The target was an antibiotic biosynthesis monooxygenase from the Bacteroidota/Chlorobiota group.

Target sequence: MGSPLVRIVRLTLRPDAVDAFREIFEKAAPVIRSSPGCISLELWADARFPNIVTTHSRWENAEALEHYRSSPFFRQTWARTKTLFAAPPFAASHVVAG

Starting nanobody, numbered sequentially along the chain: QVQLQESGGGLVQAGGSLRLSCAASGNTSNIFTMGWYRQAPGKERELVASIFLTGFPDYADSVKGRFTISRDNAKNTVYLQMNSLKPEDTAVYYCAALVIYSDDESGRNAGYIEYWGQGTQVTVSS

Backbone model:
Amino acid sequence: MGSPLVRIVRLTLRPDAVDAFREIFEKAAPVIRSSPGCISLELWADARFPNIVTTHSRWENAEALEHYRSSPFFRQTWARTKTLFAAPPFAASHVVAG
Amino acid sequence: QVQLQESGGGLVQAGGSLRLSCAASGNTSNIFTMGWYRQAPGKERELVASIFLTGFPDYADSVKGRFTISRDNAKNTVYLQMNSLKPEDTAVYYCAALVIYSDDESGRNAGYIEYWGQGTQVTVSS
């Protein structure tokens, strides 16, 4: 079995949208964790600015992540989440290098 | 289980309007979103519009500004108002409900289920 894929998504939310985002994440997180090939999911808040959040997730492979990202669940969750942004999101996939 | 009953399809000339309705019945308490998909002959089914319990709509780019989705929570019914219809809007329109479930945050017994209506034909003539 190859190295897991690590997905980092960093969001800059409007300051008044932090609670709304937390409600979305609370409902979505169990469903994301149940996705085939999802190993783990965490939500990180910036140590100083609570409106800057990061999701860190690990996936068995890129196909598992793409299957989740192609799902109607992801599309609808993301559509709602986008309404909360103050700046464009950053997202990138990584392999463990050391 | 959730059952979806669609209505409101038909034949209309280009530039005209139609209003689709979809009533949900059964175990509706865990519906996450409701919405409309469409499938034209020879094409894949595509999302047209969806709406959350809180009324947050999402639209496909091809219908923005022309279609409006709305929800009547008391009736568990969603509506799609389709204005300025074009021949390329011709398709079978399906109502869909996305239901989520979870026993805990671990995801051990969590997921989603999609329920579908029977489809209603919309035909836009030039």

All structures and outcomes here came from computation, so "better" and "worse" refer to predictions and not to measured affinities.

The first round combined the binder mutations F52->Y, S106->F and A110->S. In CDR2, F52 had rested against the target's Q76 and R80. In CDR3, S106 had grazed the target's R33, while A110 lay against P30 and hydrogen-bonded through backbone to S34. The predicted consequence was weakened binding, and the starting design remained the incumbent. The variant could not be placed reliably on the target, leaving no contacts to show which mutation was responsible.

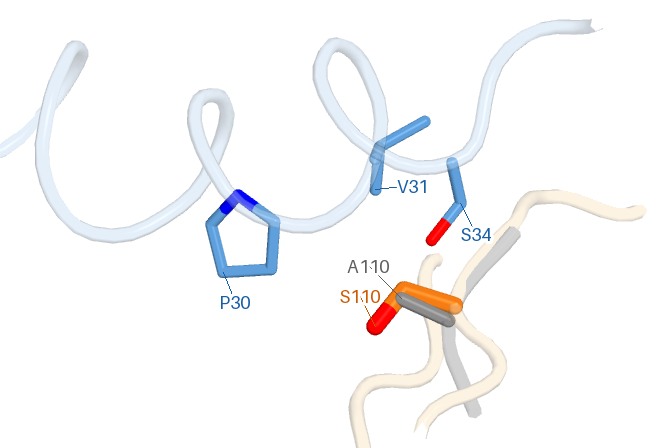
A110->S beside P30, V31 and S34, with the old side chain in gray, the new one in orange and target residues in blue. The close-ups each come from a single predicted structure, whose polar contacts are dashed; some don't hold up in repeat predictions, and the text doesn't count them.

Round 2 made T33->Q in CDR1, where the threonine had both touched and hydrogen-bonded to the target's Q76. This variant was predicted to lose a great deal of affinity and was dropped. No dependable binding geometry emerged. Glutamine can also form hydrogen bonds, but it is longer and more flexible, so the site probably needed threonine's compact shape as well as a polar group.

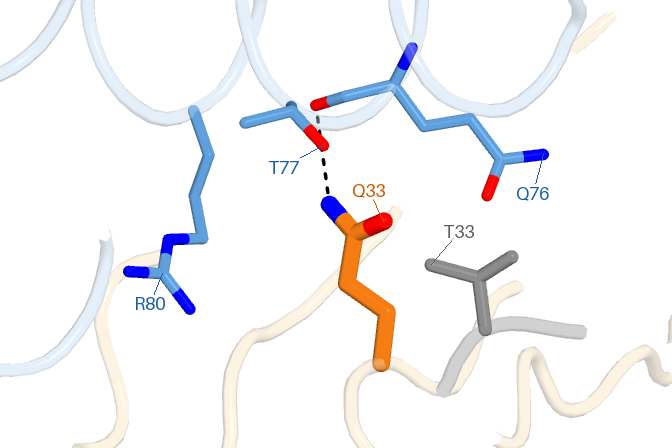
T33->Q with target residues Q76, T77 and R80.

Round 3 introduced D58->N, E105->W and N109->R. The CDR2 residue D58 had leaned on the target's A79. In CDR3, E105 had a backbone hydrogen bond with the target's R33, and N109 had no persistent contact. Taken together, the mutations appeared to disfavor binding in the prediction and were discarded. The binder's placement was again uncertain. All three made it more positive, which might not suit an arginine-bearing surface, although tryptophan's bulk was another possible cause.

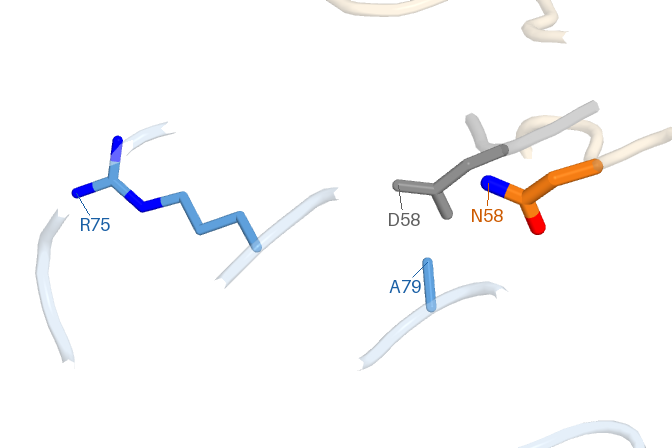
D58->N with target residues R75 and A79.

Round 4 tested F32->Y, at a CDR1 ring that had lain against the target's F73. Judged against the incumbent, it conferred improved predicted binding and was carried forward. Y32 kept the F73 contact and added a hydrogen bond to the target's T77. Elsewhere, the binder's F56 now reached A79 and T83, and its Y112 reached S71. The likely lesson was that a hydroxyl can pay off when it finds a polar partner without disturbing the ring's packing.

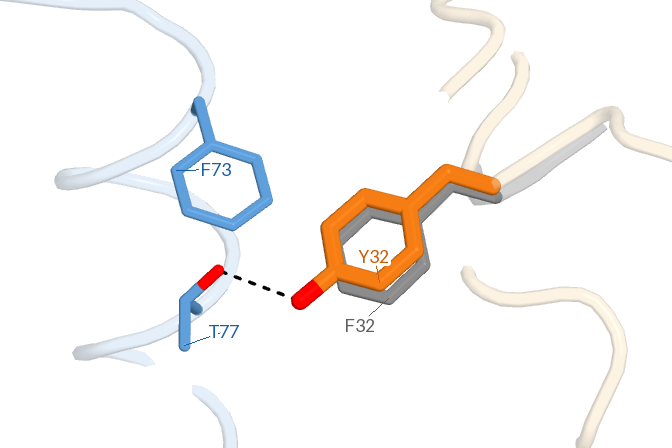
F32->Y with target residues F73 and T77.

Round 5 brought together S50->K, F52->L and G111->R. In CDR2, S50 had sat against the target's Q76 and F52 against Q76 and R80, while G111 in CDR3 had only brushed V31 and S34. The computed consequence was greatly weakened binding, so the incumbent stayed. The binder docked differently: K50 hydrogen-bonded to the backbone of the target's S34 and touched P36, L52 met P36 and H67, and R111 found no steady partner. Long, charged side chains may not have fitted where serine and glycine had been, though the loss of the ring could also have mattered.

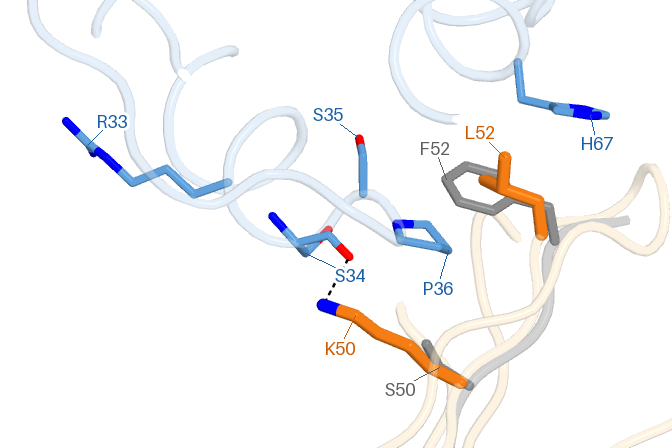
F52->L and S50->K with target residues R33, S34, S35, P36 and H67, the old binder laid onto the new pose.

Round 6 paired S102->L with G107->I in CDR3. Both original residues had skimmed the target's P30, and G107 had also skimmed S34. The variant lost affinity in the prediction and was not kept. L102 settled against P30, I107 remained marginal, and the binder's R108 gained a backbone hydrogen bond with S34. These contacts did not explain the loss, but replacing glycine with a branched residue might have strained the loop.

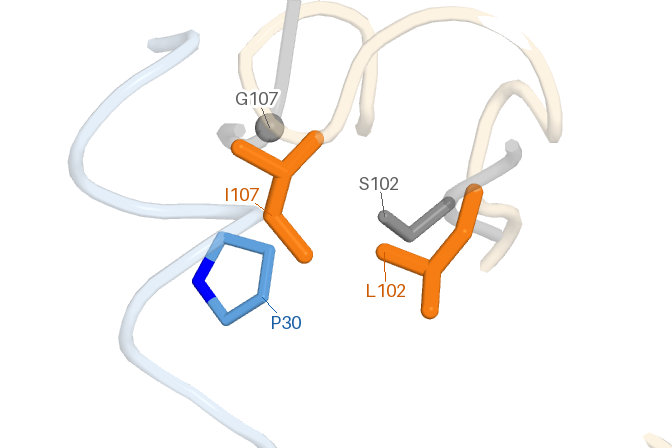
G107->I and S102->L with target residue P30.

Round 7 made T33->S and F52->V, shrinking two residues that had touched the target's Q76, with T33 also hydrogen-bonding to it and F52 reaching R80. As a pair, they appeared to disfavor modelled binding strongly and were rejected. S33 kept the hydrogen bond but lost the packing, and V52 reached only Q76. The binder's F56 came away from A79 and R80, although its G107 gained a backbone hydrogen bond with S34. Less nonpolar surface against this target helix was the probable cost.

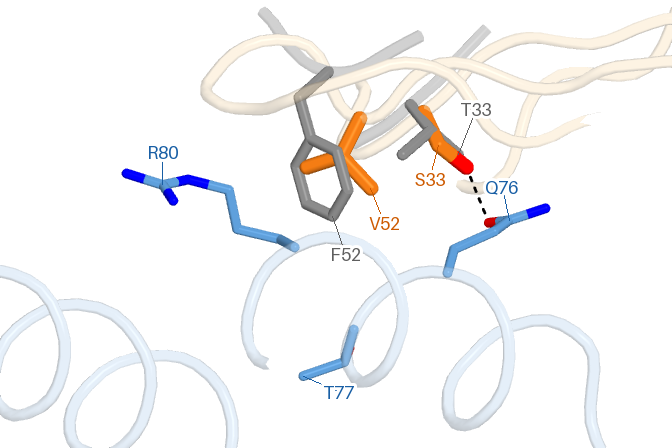
F52->V and T33->S with target residues Q76, T77 and R80.

Round 8 tried T54->A in CDR2, where the threonine had made only glancing contact with the target's R80. Relative to the incumbent, it conferred essentially no change in predicted binding and was not adopted. A54 had no lasting contact, and the binder's F56 let go of A79 and T83. Neither the threonine nor those outer F56 contacts seemed to contribute much.

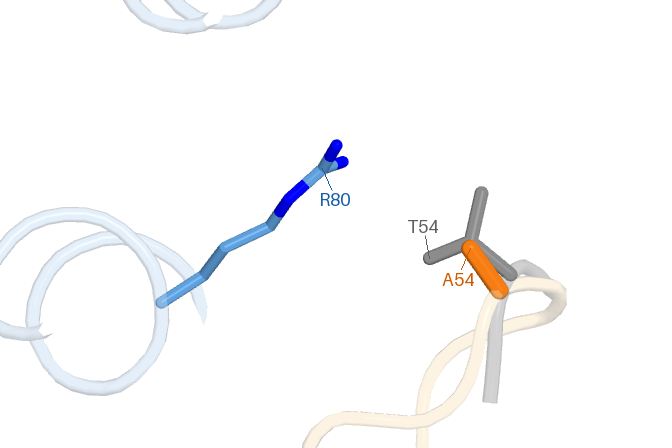
T54->A with target residue R80.

Round 9 combined I100->L and E114->M in CDR3. I100 had nestled against the target's V31 and F73, and E114 against P72. The predicted consequence was strengthened binding, and this design became the incumbent. L100 held on to F73 but not V31, while M114 stayed on P72. Methionine plausibly suited the nonpolar proline ring better than a charged glutamate did, and leucine may have fitted more comfortably, but their contributions could not be separated.

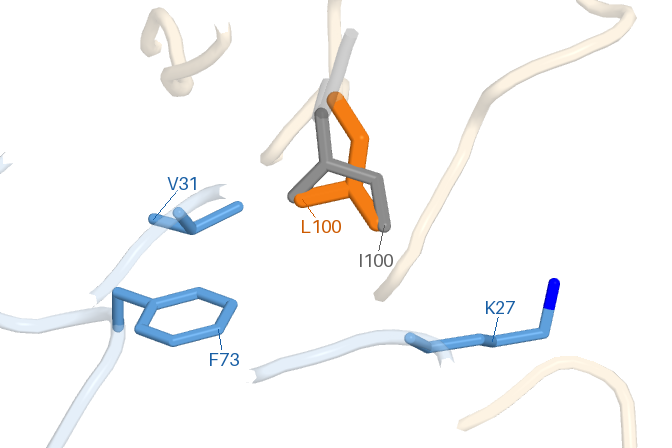
I100->L with target residues K27, V31 and F73.

Round 10 tested A110->M. The alanine had lain on the target's P30, with a backbone hydrogen bond to S34. The methionine variant was predicted to lose affinity, so alanine stayed. Both interactions survived, but the binder shifted on the target. The loop probably ran so close to the target here that a longer side chain could be accommodated only by moving the binder.

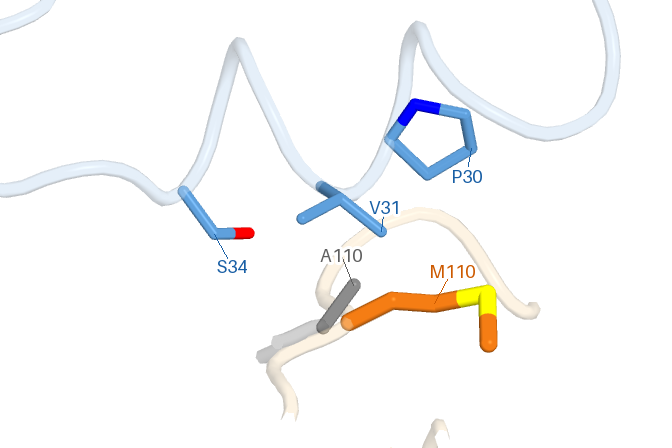
A110->M with target residues P30, V31 and S34.

Round 11 placed acids in CDR2 with F52->D and T54->E. F52 had been pressed against the target's Q76 and R80, whereas T54 had no regular partner in this incumbent. Together they appeared to disfavor computed binding and were set aside. D52 only grazed Q76 and R80, and E54 only grazed R80, with neither forming a salt bridge. The target's Q76 lost its hydrogen bond to T33 while gaining bonds to S50 and, through backbone, F56. Opposite charge near an arginine apparently could not replace a well-seated ring.

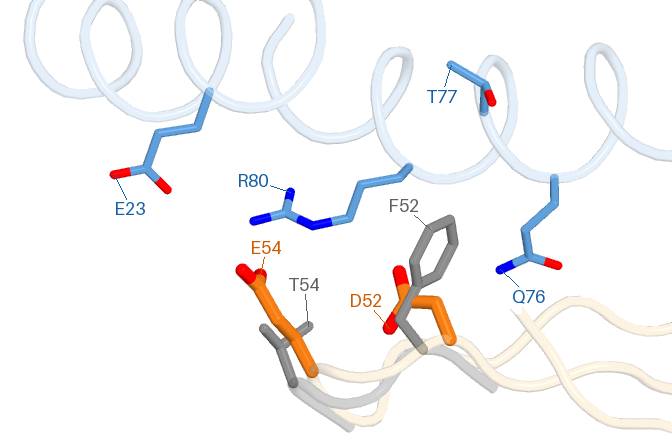
F52->D and T54->E with target residues E23, Q76, T77 and R80.

Round 12 made Y32->F, A110->Y and M114->F. Y32 had touched the target's F73 and hydrogen-bonded to T77, A110 had engaged P30 and S34, and M114 had covered P72. Compared with the incumbent, the set conferred sharply diminished predicted binding and was dropped. F32 kept F73 but lost the T77 bond, Y110 lay on P30 and V31 without the S34 bond, and F114 remained on P72. The binder's F56 also left A79, and its L98 left P72. The result agreed with rounds 4 and 10, suggesting that both the missing hydroxyl and the bulk at 110 contributed.

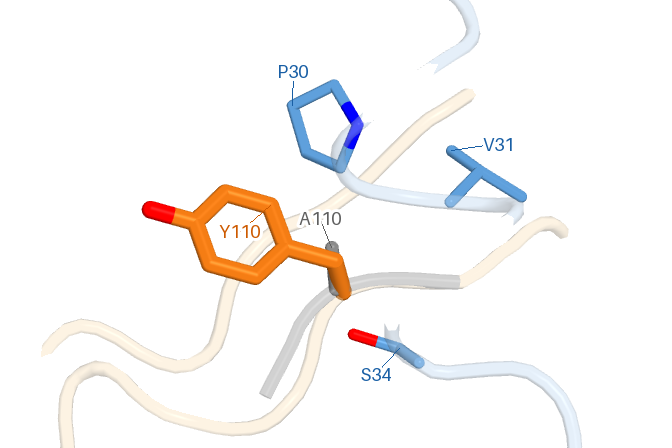
A110->Y with target residues P30, V31 and S34.

Round 13 paired F52->T with R108->S. The phenylalanine had spanned the target's Q76 and R80, and the CDR3 arginine had just reached S34. The modelled consequence was much weaker binding, and neither mutation was kept. T52 touched only R80, while S108 made a backbone hydrogen bond with S34. As in round 7, a small branched residue covered only part of the ring's footprint, which made position 52 the likelier, though unproven, source of the loss.

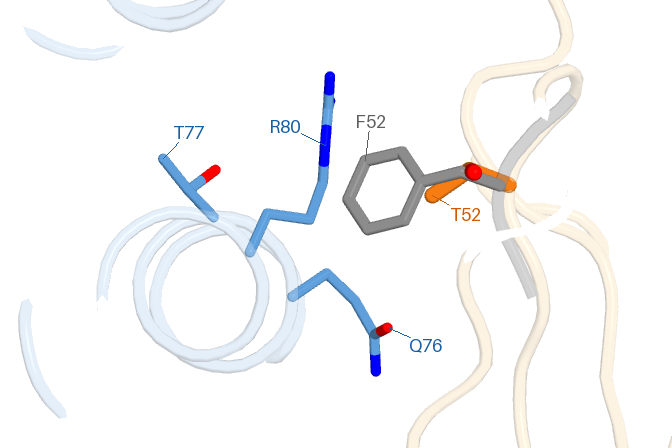
F52->T with target residues Q76, T77 and R80.

Round 14 introduced F56->R in CDR2 and L98->N in CDR3. F56 had rested on the target's A79, R80 and T83, and L98 on P72 and F73. This variant was expected to lose much of its affinity and was discarded. It had no reliable bound arrangement. Either mutation could have been costly, since one put a positive charge near the target's R80 and the other put a polar amide on a hydrophobic patch.

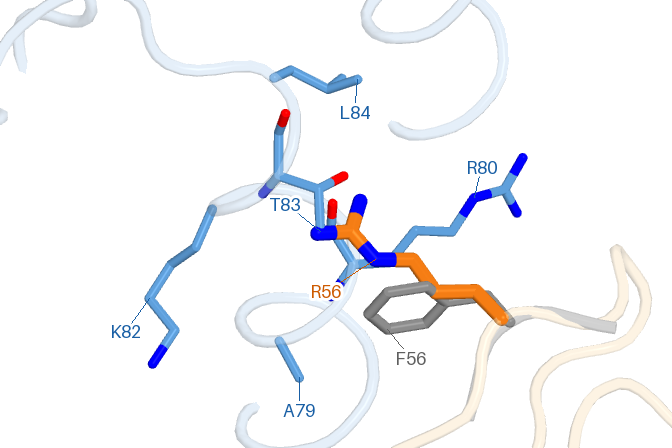
F56->R with target residues A79, R80, K82, T83 and L84, the variant laid onto the earlier design's pose.

Round 15 combined F56->W, Y59->E and R108->Y. F56 had lain across the target's A79, R80 and T83, while Y59 in CDR2 had lightly touched R75, and R108 had brushed S34. As a group, they appeared to disfavor binding heavily in the prediction, leaving the incumbent in place. The binder took up a different orientation. W56 met the target's P36, E63, A64 and H67, hydrogen-bonding to H67, while E59 grazed E60 and Y108 lay on R80. Tryptophan's many contacts belonged to this poorer arrangement and did not show that it suited the original site.

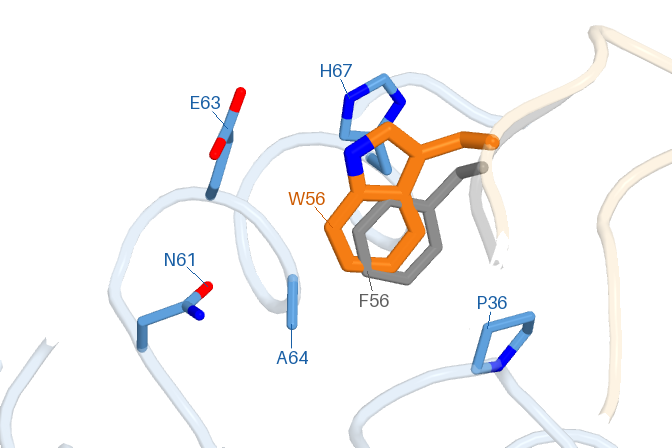
F56->W with target residues P36, N61, E63, A64 and H67, the old binder laid onto the new pose.

Round 16 tried S102->T at a CDR3 position that no longer had a steady contact with the target. Set against the incumbent, it conferred no appreciable change in predicted binding, and serine was retained. T102 only skimmed the target's P30, so the extra methyl group probably sat too far out to matter.

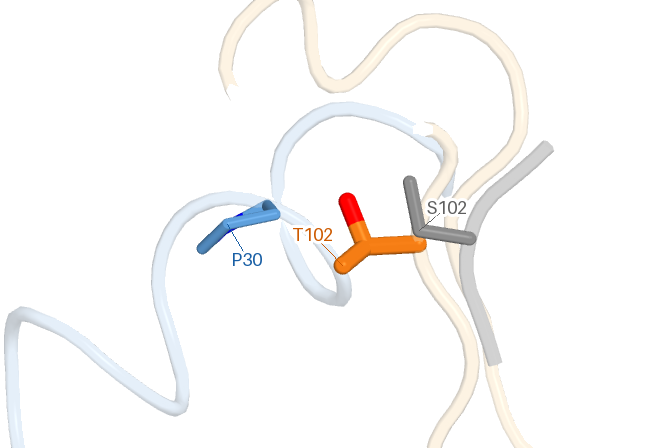
S102->T with target residue P30.

Round 17 made T54->A in CDR2 along with D103->G and E105->S in CDR3. None of the three residues had a stable target contact in the incumbent. The predicted consequence was strengthened binding, and all three mutations were carried forward. The new residues made no steady contacts either, but the binder's N109 gained a backbone hydrogen bond with the target's S34, while its F56 lost A79. Because T54->A had been neutral in an earlier background, the CDR3 pair was the likelier cause. Removing two negative charges or loosening the loop may have helped it settle, though this explanation was indirect.

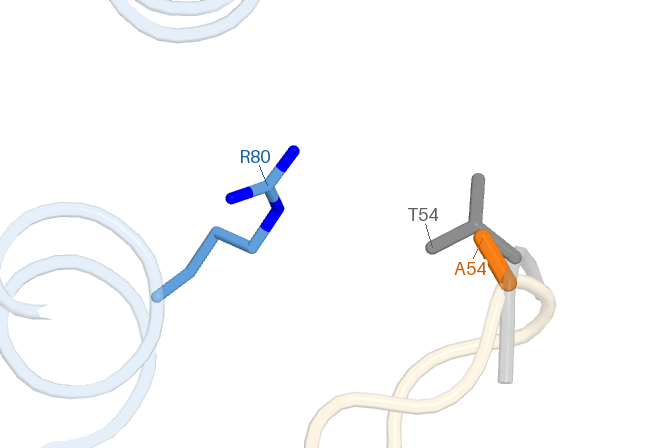
T54->A with target residue R80.

The round 17 design was the best overall and was predicted to bind far better than the start, with a confidently modelled interface. It carried F32->Y, T54->A, I100->L, D103->G, E105->S and E114->M.

Final sequence: QVQLQESGGGLVQAGGSLRLSCAASGNTSNIYTMGWYRQAPGKERELVASIFLAGFPDYADSVKGRFTISRDNAKNTVYLQMNSLKPEDTAVYYCAALVLYSGDSSGRNAGYIMYWGQGTQVTVSS

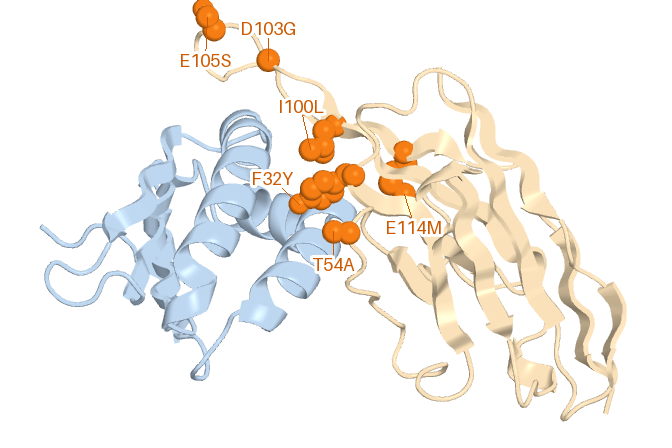
The whole final complex, with the target in pale blue, the binder in pale orange and the side chains that differ from the start as orange spheres.

Overall, the predictions favored a binder that covered the target's helical P72 and F73 with nonpolar and aromatic side chains, here L98, L100, Y112 and M114. They favored tyrosine at binder position 32, whose ring met F73 while its hydroxyl bonded to T77. In the final model, Y32 and L100 also touched the target's K27.

Farther along that helix, the preferred binder had a compact T33 hydrogen-bonding to the target's Q76, a small S50 beside Q76, and phenylalanines at 52 and 56 against R80, with F52 also covering Q76. Every variant that replaced either ring fared worse, although each carried other mutations too. The target's R75 was held by framework residue L47, a salt bridge from D58 and a backbone hydrogen bond with Y59. At the target's P30 and S34, the predictions favored alanine at binder position 110, with backbone hydrogen bonds from both N109 and A110.

The changes to avoid, on this computed evidence, were longer side chains at 33 or 110 and, less certainly, small or charged replacements for the CDR2 rings or a polar residue at 98. Peripheral binder positions 54 and 102 tolerated modest substitutions, and the best design had small, uncharged residues at 103 and 105.